Mutating a nanobody against an Asgard MoaD/ThiS family protein

The target, a MoaD/ThiS family protein from the Asgard group: MKVTFSFKGSIFGQKEDLEFNFKEQTTVLEAFRLLIQEIPSLKPLIFEGENSLRSDILVMVNQTDVIAMGLLDSPLKEGQEITVLPLAHGGG

The starting nanobody: QVQLQESGGGLVQPGGSLRLSCAASGSISSVRYTGWYRQPPGKQREWVATIVRDGGTFYADSVKGRFAISRDNAKNTVYLQMNDLKPEDTAVYYCNAREKGLISWGQGTQVTVSS

Backbone model:
């Protein structure tokens, strides 16, 4: 299934969306683990522990904040967009 | 663990304004983010706005230019000023407070925009 990562901030060093094909039933957290294997420089910007995402980022699947809603173990669906926004030091 | 209480919701005509308040009880000096979310009828709760400890603000595209989040640290309260309200802004509005390992939610306040 195709899922897109959209990074909203220059700190992530990703100027364009990244598309991944994941296996069925891949969760939001598993997708991030696969992402950092492909792009290891993102690990300290996204994770603050092996199973915990940083508390100073906003992570949405479409418009749903999956950190705030406790949905990191929820499976992804075809065509969803994962948006990552840094919440430190101002807008955007 | 902080407890949060929203207030200021109500019925308003399209184009009107409301100011929501999110008052915290307990210690929130270590809270890094306070955010507003809304749950429209029959939909999942969606993100609206966030204010971070250093005063930075972030908004969903659907509310940019119409909504303003602010914080009064002395009163331990976060506000959402909602201007130019539209029927699609009808929802239960929730605030939350985020810290590592701790996410606290309020009970919600109803906003209804109807002519």
């Amino acid at each position: 299934m195709k899922v897109t990562f959209s990074f909203k901030g220059s700190i992530f060093g990703q100027k364009e969306d990244l598309e991944f094909n994941f296996k069925e039933q891949t969760t939001v957290l598993e997708a991030f683990r696969l992402l950092i294997q492909e792009i290891p420089s993102l690990k300290p910007l996204i994770f603050e522990g092996e199973n915990s995402l940083r508390s100073d980022i906003l992570v949405m699947v479409n418009q749903t904040d999956v950190i705030a809603m406790g949905l990191l173990d929820s499976p992804l669906k075809e065509g969803q967009e994962i948006t990552v926004l840094p919440l430190a030091h101002g807008g955007g | 663990q902080v407890q949060l209480q929203e207030s200021g919701g109500g019925l308003v005509q399209p184009g009107g304004s409301l100011r929501l308040s999110c008052a915290a009880s307990g210690s929130i000096s270590s809270v890094r983010y306070t955010g507003w979310y809304r749950q429209p009828p029959g939909k999942q709760r969606e993100w609206v706005a966030t204010i971070v400890r250093d005063g930075g603000t972030f908004y969903a595209d659907s509310v940019k230019g119409r909504f303003a989040i602010s914080r009064d640290n002395a009163k331990n309260t976060v506000y959402l000023q909602m201007n130019d309200l539209k029927p699609e802004d009808t929802a239960v509005y929730y605030c939350n407070a985020r810290e590592k390992g701790l996410i606290s939610w309020g009970q919600g306040t109803q906003v209804t925009v109807s002519s």

The site combines hydrophobic target residues (Leu58, Met60, Ala68, Met69, Leu85, Leu87) with polar ones such as Ser55 and Asp65. The binder covers it with its three CDR loops and its framework. Numbering is sequential along each chain, and all mutations are in the binder. Structures and binding effects alike are computed, and none has been measured. Each variant is built from and compared with the reference, the best design so far.

Q: Binder Asn96, in CDR3, grazes target Ala68. How would N96F change the interaction?

A: It is predicted to weaken it. No reliable binding arrangement emerges, perhaps because the ring is too bulky here.

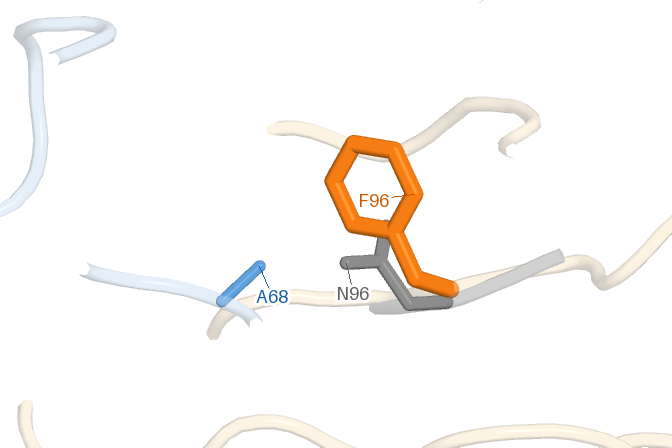
N96F near target Ala68, with the old side chain gray, the new one orange and target residues blue. The close-ups each come from a single predicted structure, whose polar contacts are dashed; the description keeps to bonds found in a majority of the models.

Q: Binder Val52, in CDR2, rests against target Leu87. Is the V52A variant a weaker or stronger partner?

A: Stronger, by prediction, and it becomes the reference. Ala52 makes no consistent contact, so the gain may come from reduced crowding near target Leu87.

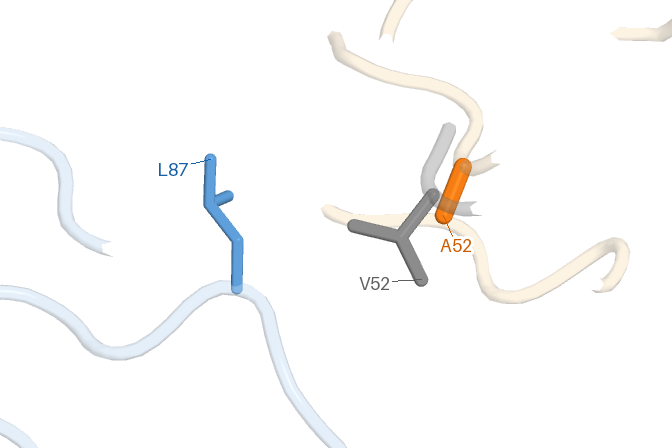
V52A beside target Leu87.

Q: Binder Tyr33, in CDR1, lies against target Asp56 and Leu87. Would Y33R make a stronger or weaker candidate?

A: Weaker, the model suggests. Arg33 keeps only Leu87. CDR2 gains hydrogen bonds, but binder Tyr37, Gln44 and Phe58 lose contacts. A charged side chain may suit this leucine poorly.

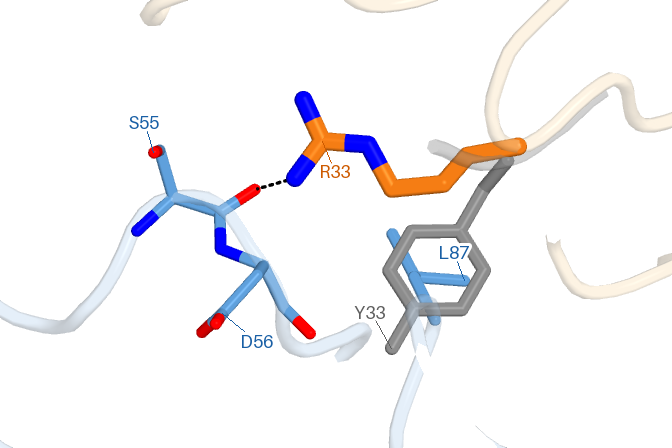
Y33R with target Ser55, Asp56 and Leu87.

Q: Binder Arg32, in CDR1, hydrogen-bonds to target Ser55. Should R32L be avoided?

A: Not necessarily; it is predicted to be neutral, and the reference stays. Leu32 only brushes Ser55, while binder Ile103 gains contact with target Ile67. The hydrogen bond seems dispensable.

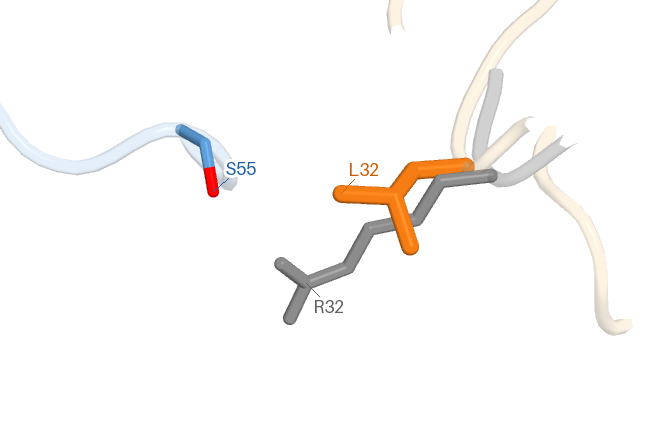
R32L beside target Ser55.

Q: Binder Arg32 bonds to target Ser55, and CDR2's Gly56 grazes target His89. CDR3's Arg98 hydrogen-bonds to the target backbone at Ser55 and Ile57 and forms a salt bridge with Asp65. In the model, does R32K/G56I/R98Y tighten or loosen the complex?

A: It loosens it greatly, leaving no dependable placement. Losing Arg98's polar bonds is a plausible cause, though the mutations are not separated.

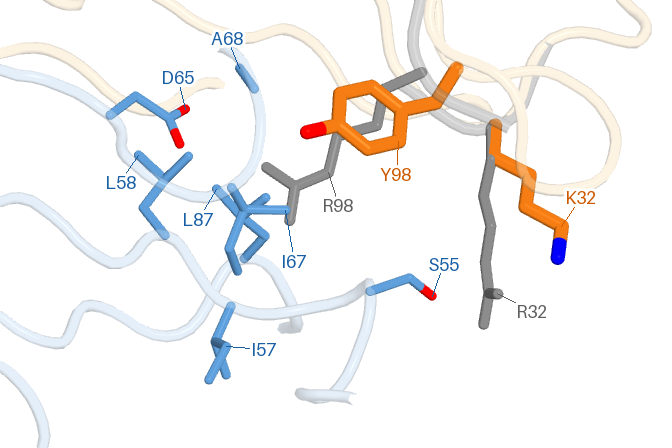
R98Y and R32K with target Ser55, Ile57 and Asp65.

Q: Binder Thr50 and Phe58, in CDR2, both press on target Leu87. How would T50S/F58L change the interaction?

A: It is predicted to weaken it sharply. The binder's position becomes uncertain; shrinking both side chains may leave this hydrophobic patch poorly covered.

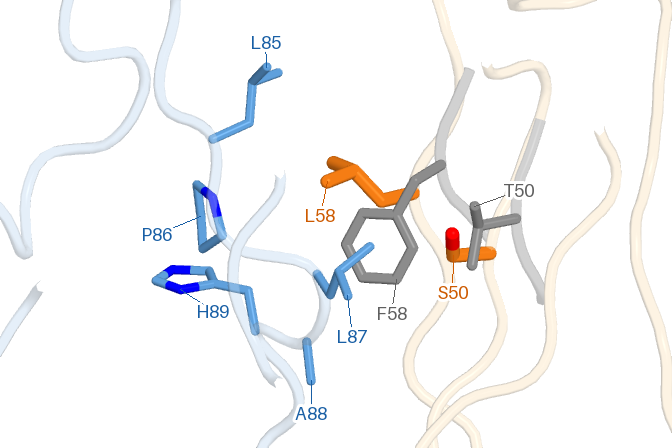
T50S/F58L with target Leu85, Pro86 and Leu87.

Q: Binder Thr50 and Phe58 contact target Leu87, and binder Asn96 skims target Ala68. Is T50V/F58Y/N96G a weaker or stronger partner?

A: Much weaker, by prediction, with no convincing complex. The lost threonine hydroxyl or a more flexible CDR3 could matter, but no single mutation can be blamed.

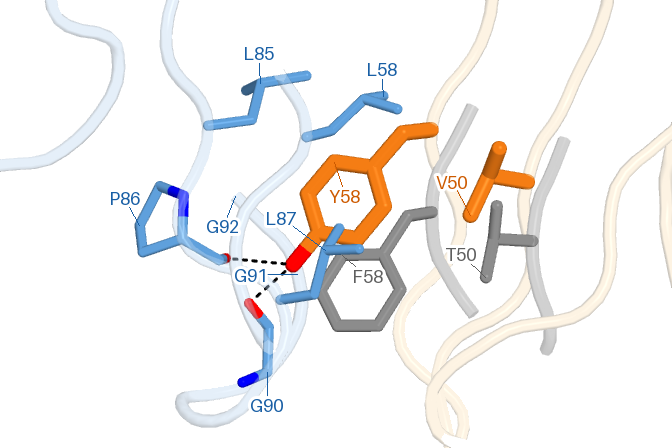
F58Y and T50V with target Leu58, Leu85 and Leu87.

Q: Binder Lys100, in CDR3, lightly touches target Ser55. Would K100Y make a stronger or weaker candidate?

A: Neither; it seems equivalent in the model and is not kept. Tyr100 touches Ser55 just as lightly, so the ring apparently adds little.

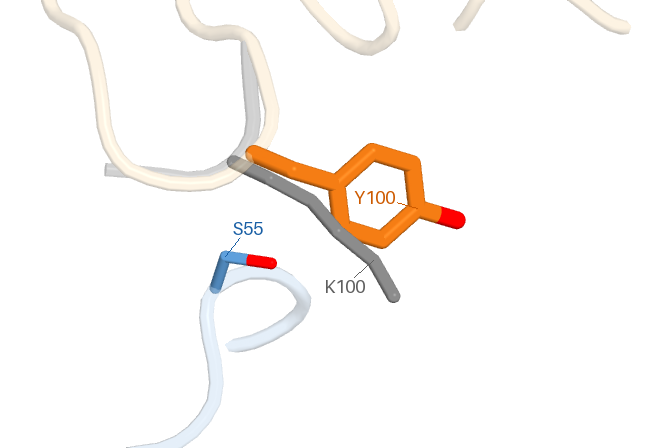
K100Y beside target Ser55.

Q: Binder Asp54, in CDR2, grazes target His89, while CDR3's Gly101 has no consistent contact. Should D54S/G101Y be avoided?

A: No, it greatly boosts predicted binding and becomes the reference. Tyr101 hydrogen-bonds to target Glu48 and leans on target Ser52, while Ser54 has no lasting contact. Binder Lys100 settles against target Ser55, and binder Thr50 leaves target Leu87. Tyrosine's reach is a likely contributor, although removing the aspartate's charge may also help.

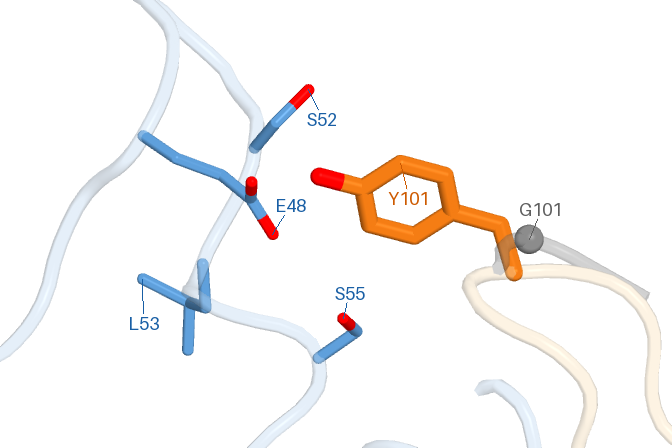
G101Y with target Glu48, Ser52, Leu53 and Ser55.

Q: Binder Phe58 now sits against target Leu87 and Gly90. In the model, does F58Y tighten or loosen the complex?

A: It tightens it, giving a new reference. Tyr58 contacts target Leu85 and Leu87 and hydrogen-bonds to the Ala88 backbone. The hydroxyl probably adds a polar anchor while the ring preserves packing, a benefit unseen in T50V/F58Y/N96G.

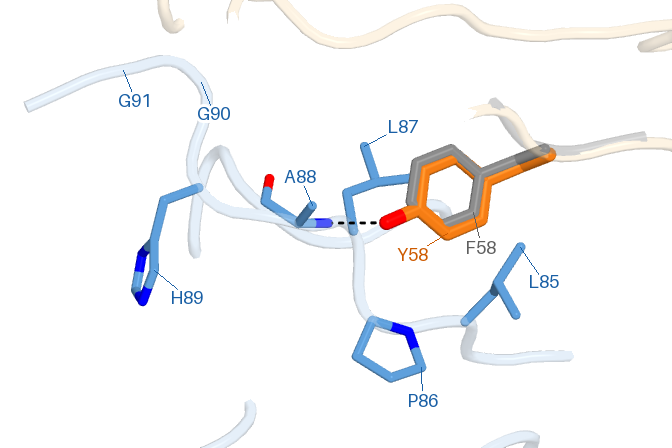
F58Y with target Leu85, Leu87 and Ala88.

Q: Binder Tyr33 contacts target Asp56 and Leu87 and now bonds to the Ala88 backbone. Binder Arg32 still holds target Ser55, and binder Arg98 holds Ser55, Ile57 and Asp65. How would R32Y/Y33R/R98Y change the interaction?

A: It is expected to weaken it severely. No trustworthy arrangement remains. Y33R is unfavorable alone, and replacing Arg98 probably compounds the damage.

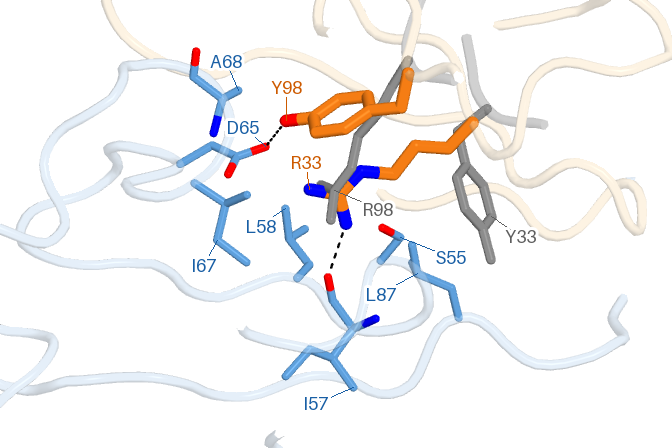
Y33R and R98Y with target Ser55, Ile57, Asp65 and Leu87.

Q: Binder Tyr33 has those same contacts, binder Ser54 now bonds to target His89's backbone, and binder Tyr101 bonds to target Glu48 and the Leu53 backbone. Is Y33L/S54E/Y101L a weaker or stronger partner?

A: Weaker, it appears from the model. Leu33 makes no consistent contact, Glu54 rests on target His89, and Leu101 merely brushes target Ser55. Packing shifts elsewhere, but the hydrogen bonds lost at all three positions may explain the decline.

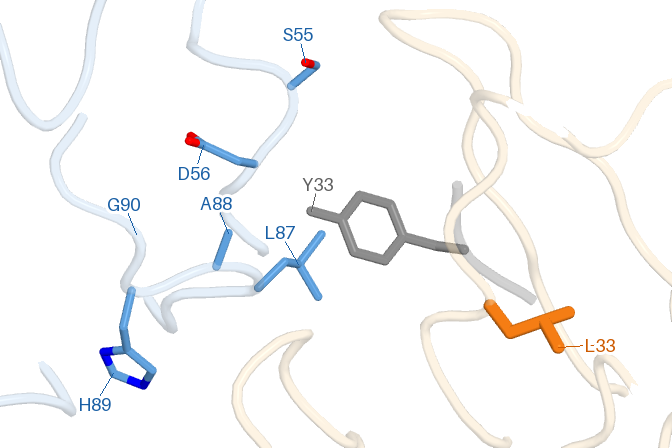
Y33L with target Asp56, Leu87 and Ala88.

Q: With binder Tyr33 engaging target Asp56, Leu87 and Ala88, would Y33A make a stronger or weaker candidate?

A: Far weaker, by prediction. Ala33 scarcely reaches Leu87. Binder Arg32 picks up target Asp56, but binder Tyr58 and Tyr101 lose their bonds to target Ala88 and Glu48. In this sequence context, the ring seems to steady the wider interface.

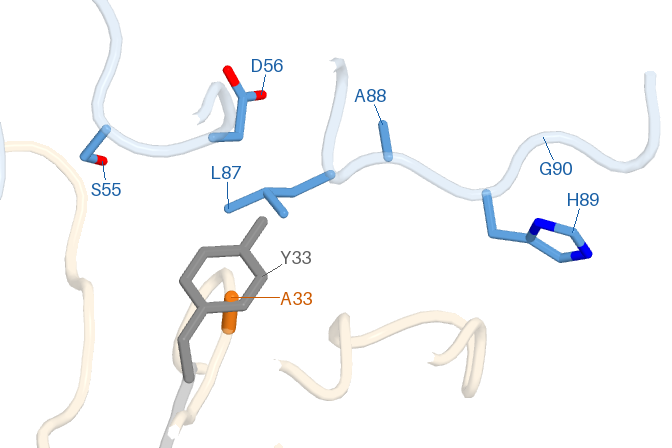
Y33A with target Asp56, Leu87 and Ala88.

Q: Binder Arg53, in CDR2, lies against target Gly90 and bonds to its backbone. Should R53N be avoided?

A: Not necessarily; predicted binding is about the same, and the reference stays. Asn53 only skims target Gly90 and Gly91. This glycine-rich tail may be too mobile to offer much grip.

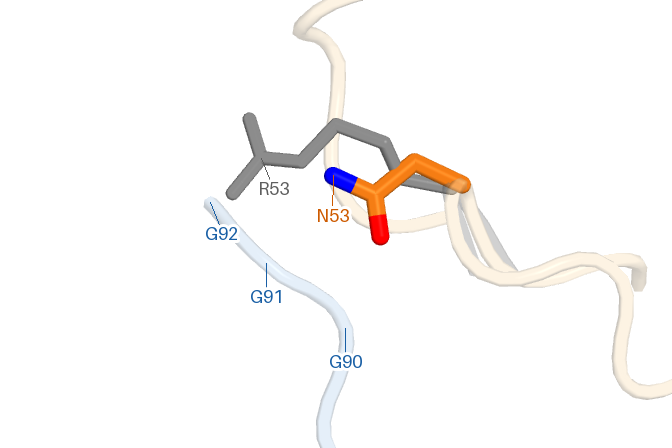
R53N with target Gly90, Gly91 and Gly92.

Q: Binder Thr50 now just reaches target Leu58. In the model, does T50D tighten or loosen the complex?

A: It loosens it drastically, and the binder cannot be placed reliably. Burying a negative charge near the target's leucines is probably costly.

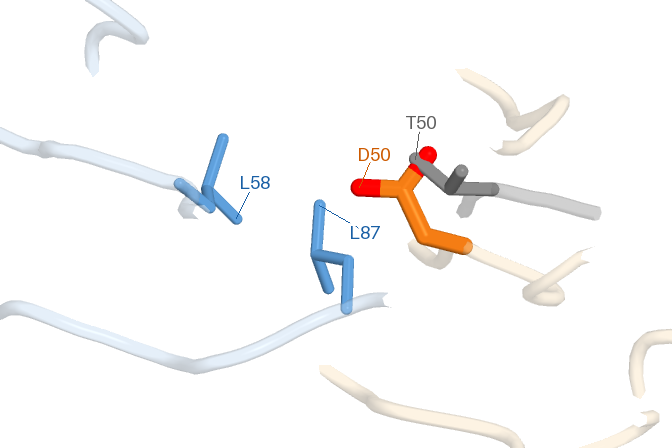
T50D with target Leu58 and Leu87.

Q: Binder Arg32 bonds to target Ser55, binder Tyr33 engages target Asp56, Leu87 and Ala88, and CDR2's Thr57 has no consistent contact. How would R32L/Y33A/T57I change the interaction?

A: It is predicted to strengthen it, and this becomes the reference. Leu32 rests on target Ser55 and Ala33 on target Leu87, while binder Ile57 has no regular partner. Binder Ala52 and Ser54 gain packing and a backbone hydrogen bond, respectively, at Leu87, which binder Tyr58 leaves. Binder Thr50 replaces Trp47 against target Leu58, and binder Tyr37 loses target Ala68.

Since R32L alone is neutral in an earlier reference and Y33A alone is very unfavorable, the mutations appear interdependent. They may let CDR2 reseat around Leu87, but the contacts do not explain T57I's part.

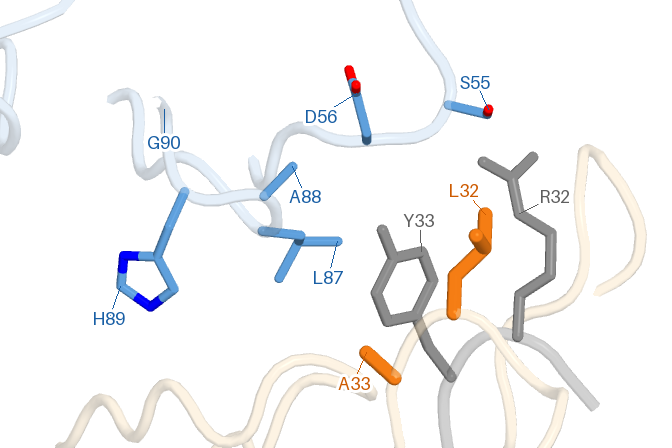
Y33A and R32L with target Ser55, Asp56 and Leu87.

Q: Binder Leu32 rests on target Ser55. Is L32I a weaker or stronger partner?

A: Apparently neither in the model, so it is not kept. Ile32 also reaches target Asp56 and Leu87, and binder Trp47 regains target Leu58. Extra contacts need not improve a design.

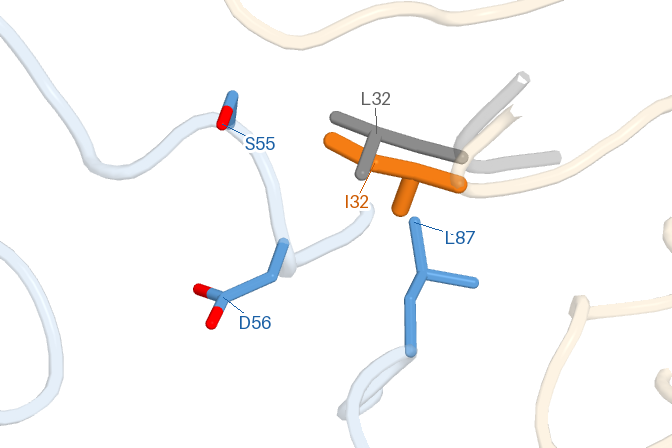
L32I with target Ser55, Asp56 and Leu87.

Q: Binder Arg98 hydrogen-bonds to the backbone of target Ile57. Would R98T make a stronger or weaker candidate?

A: Far weaker, the prediction suggests, with no credible complex. Threonine presumably lacks the reach and charge to replace arginine here.

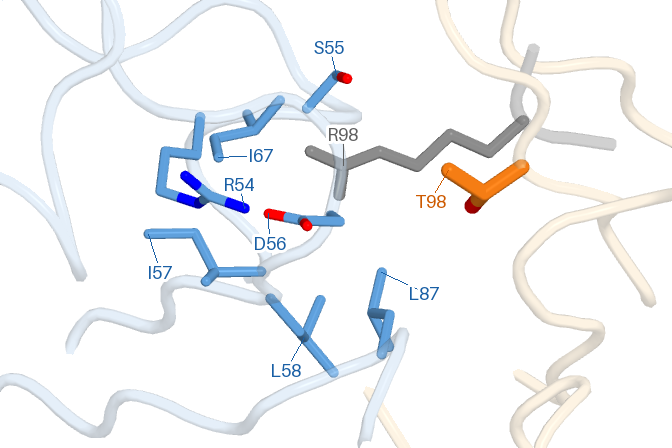
R98T with target Ser55, Asp56 and Ile57.

The best design carries R32L/Y33A/V52A/D54S/T57I/F58Y/G101Y and is predicted to bind far better than the start: QVQLQESGGGLVQPGGSLRLSCAASGSISSVLATGWYRQPPGKQREWVATIARSGGIYYADSVKGRFAISRDNAKNTVYLQMNDLKPEDTAVYYCNAREKYLISWGQGTQVTVSS

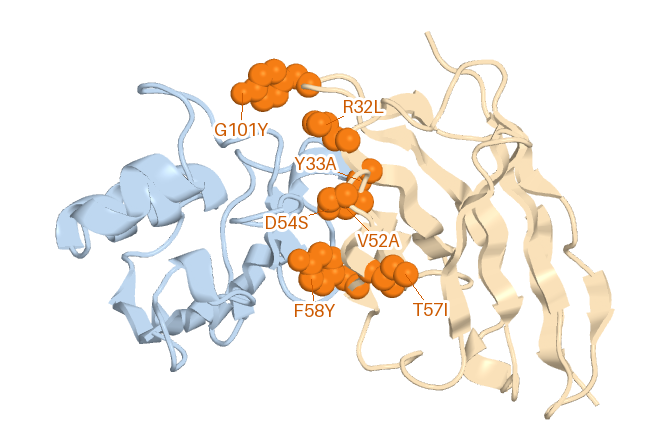
The final complex, with the target pale blue, the binder pale orange and side chains that differ from the start as orange spheres.

The predictions favor a binder with arginine at 98, reaching target Ile57's backbone, and tyrosine at 58, combining packing with a backbone hydrogen bond near target Leu85 and Pro86. Around target Leu87 they favor a small residue at binder position 52, and either Tyr33 or, better, Ala33 together with Leu32 and Ile57. Binder Ser54 and Tyr101 are favored as a pair, although in the final model it is Lys100 that engages target Glu48, through a salt bridge.

The framework, never varied here, completes the interface: Tyr37 meets target Asp65, Trp47 covers target Met60 and Leu85, and Trp105 covers target Ala68 and Met69. Binder positions 32, 53 and 100 tolerate the single mutations tried. The predictions disfavor replacing Arg98, aspartate at 50, phenylalanine at 96, and arginine or an unaccompanied alanine at 33.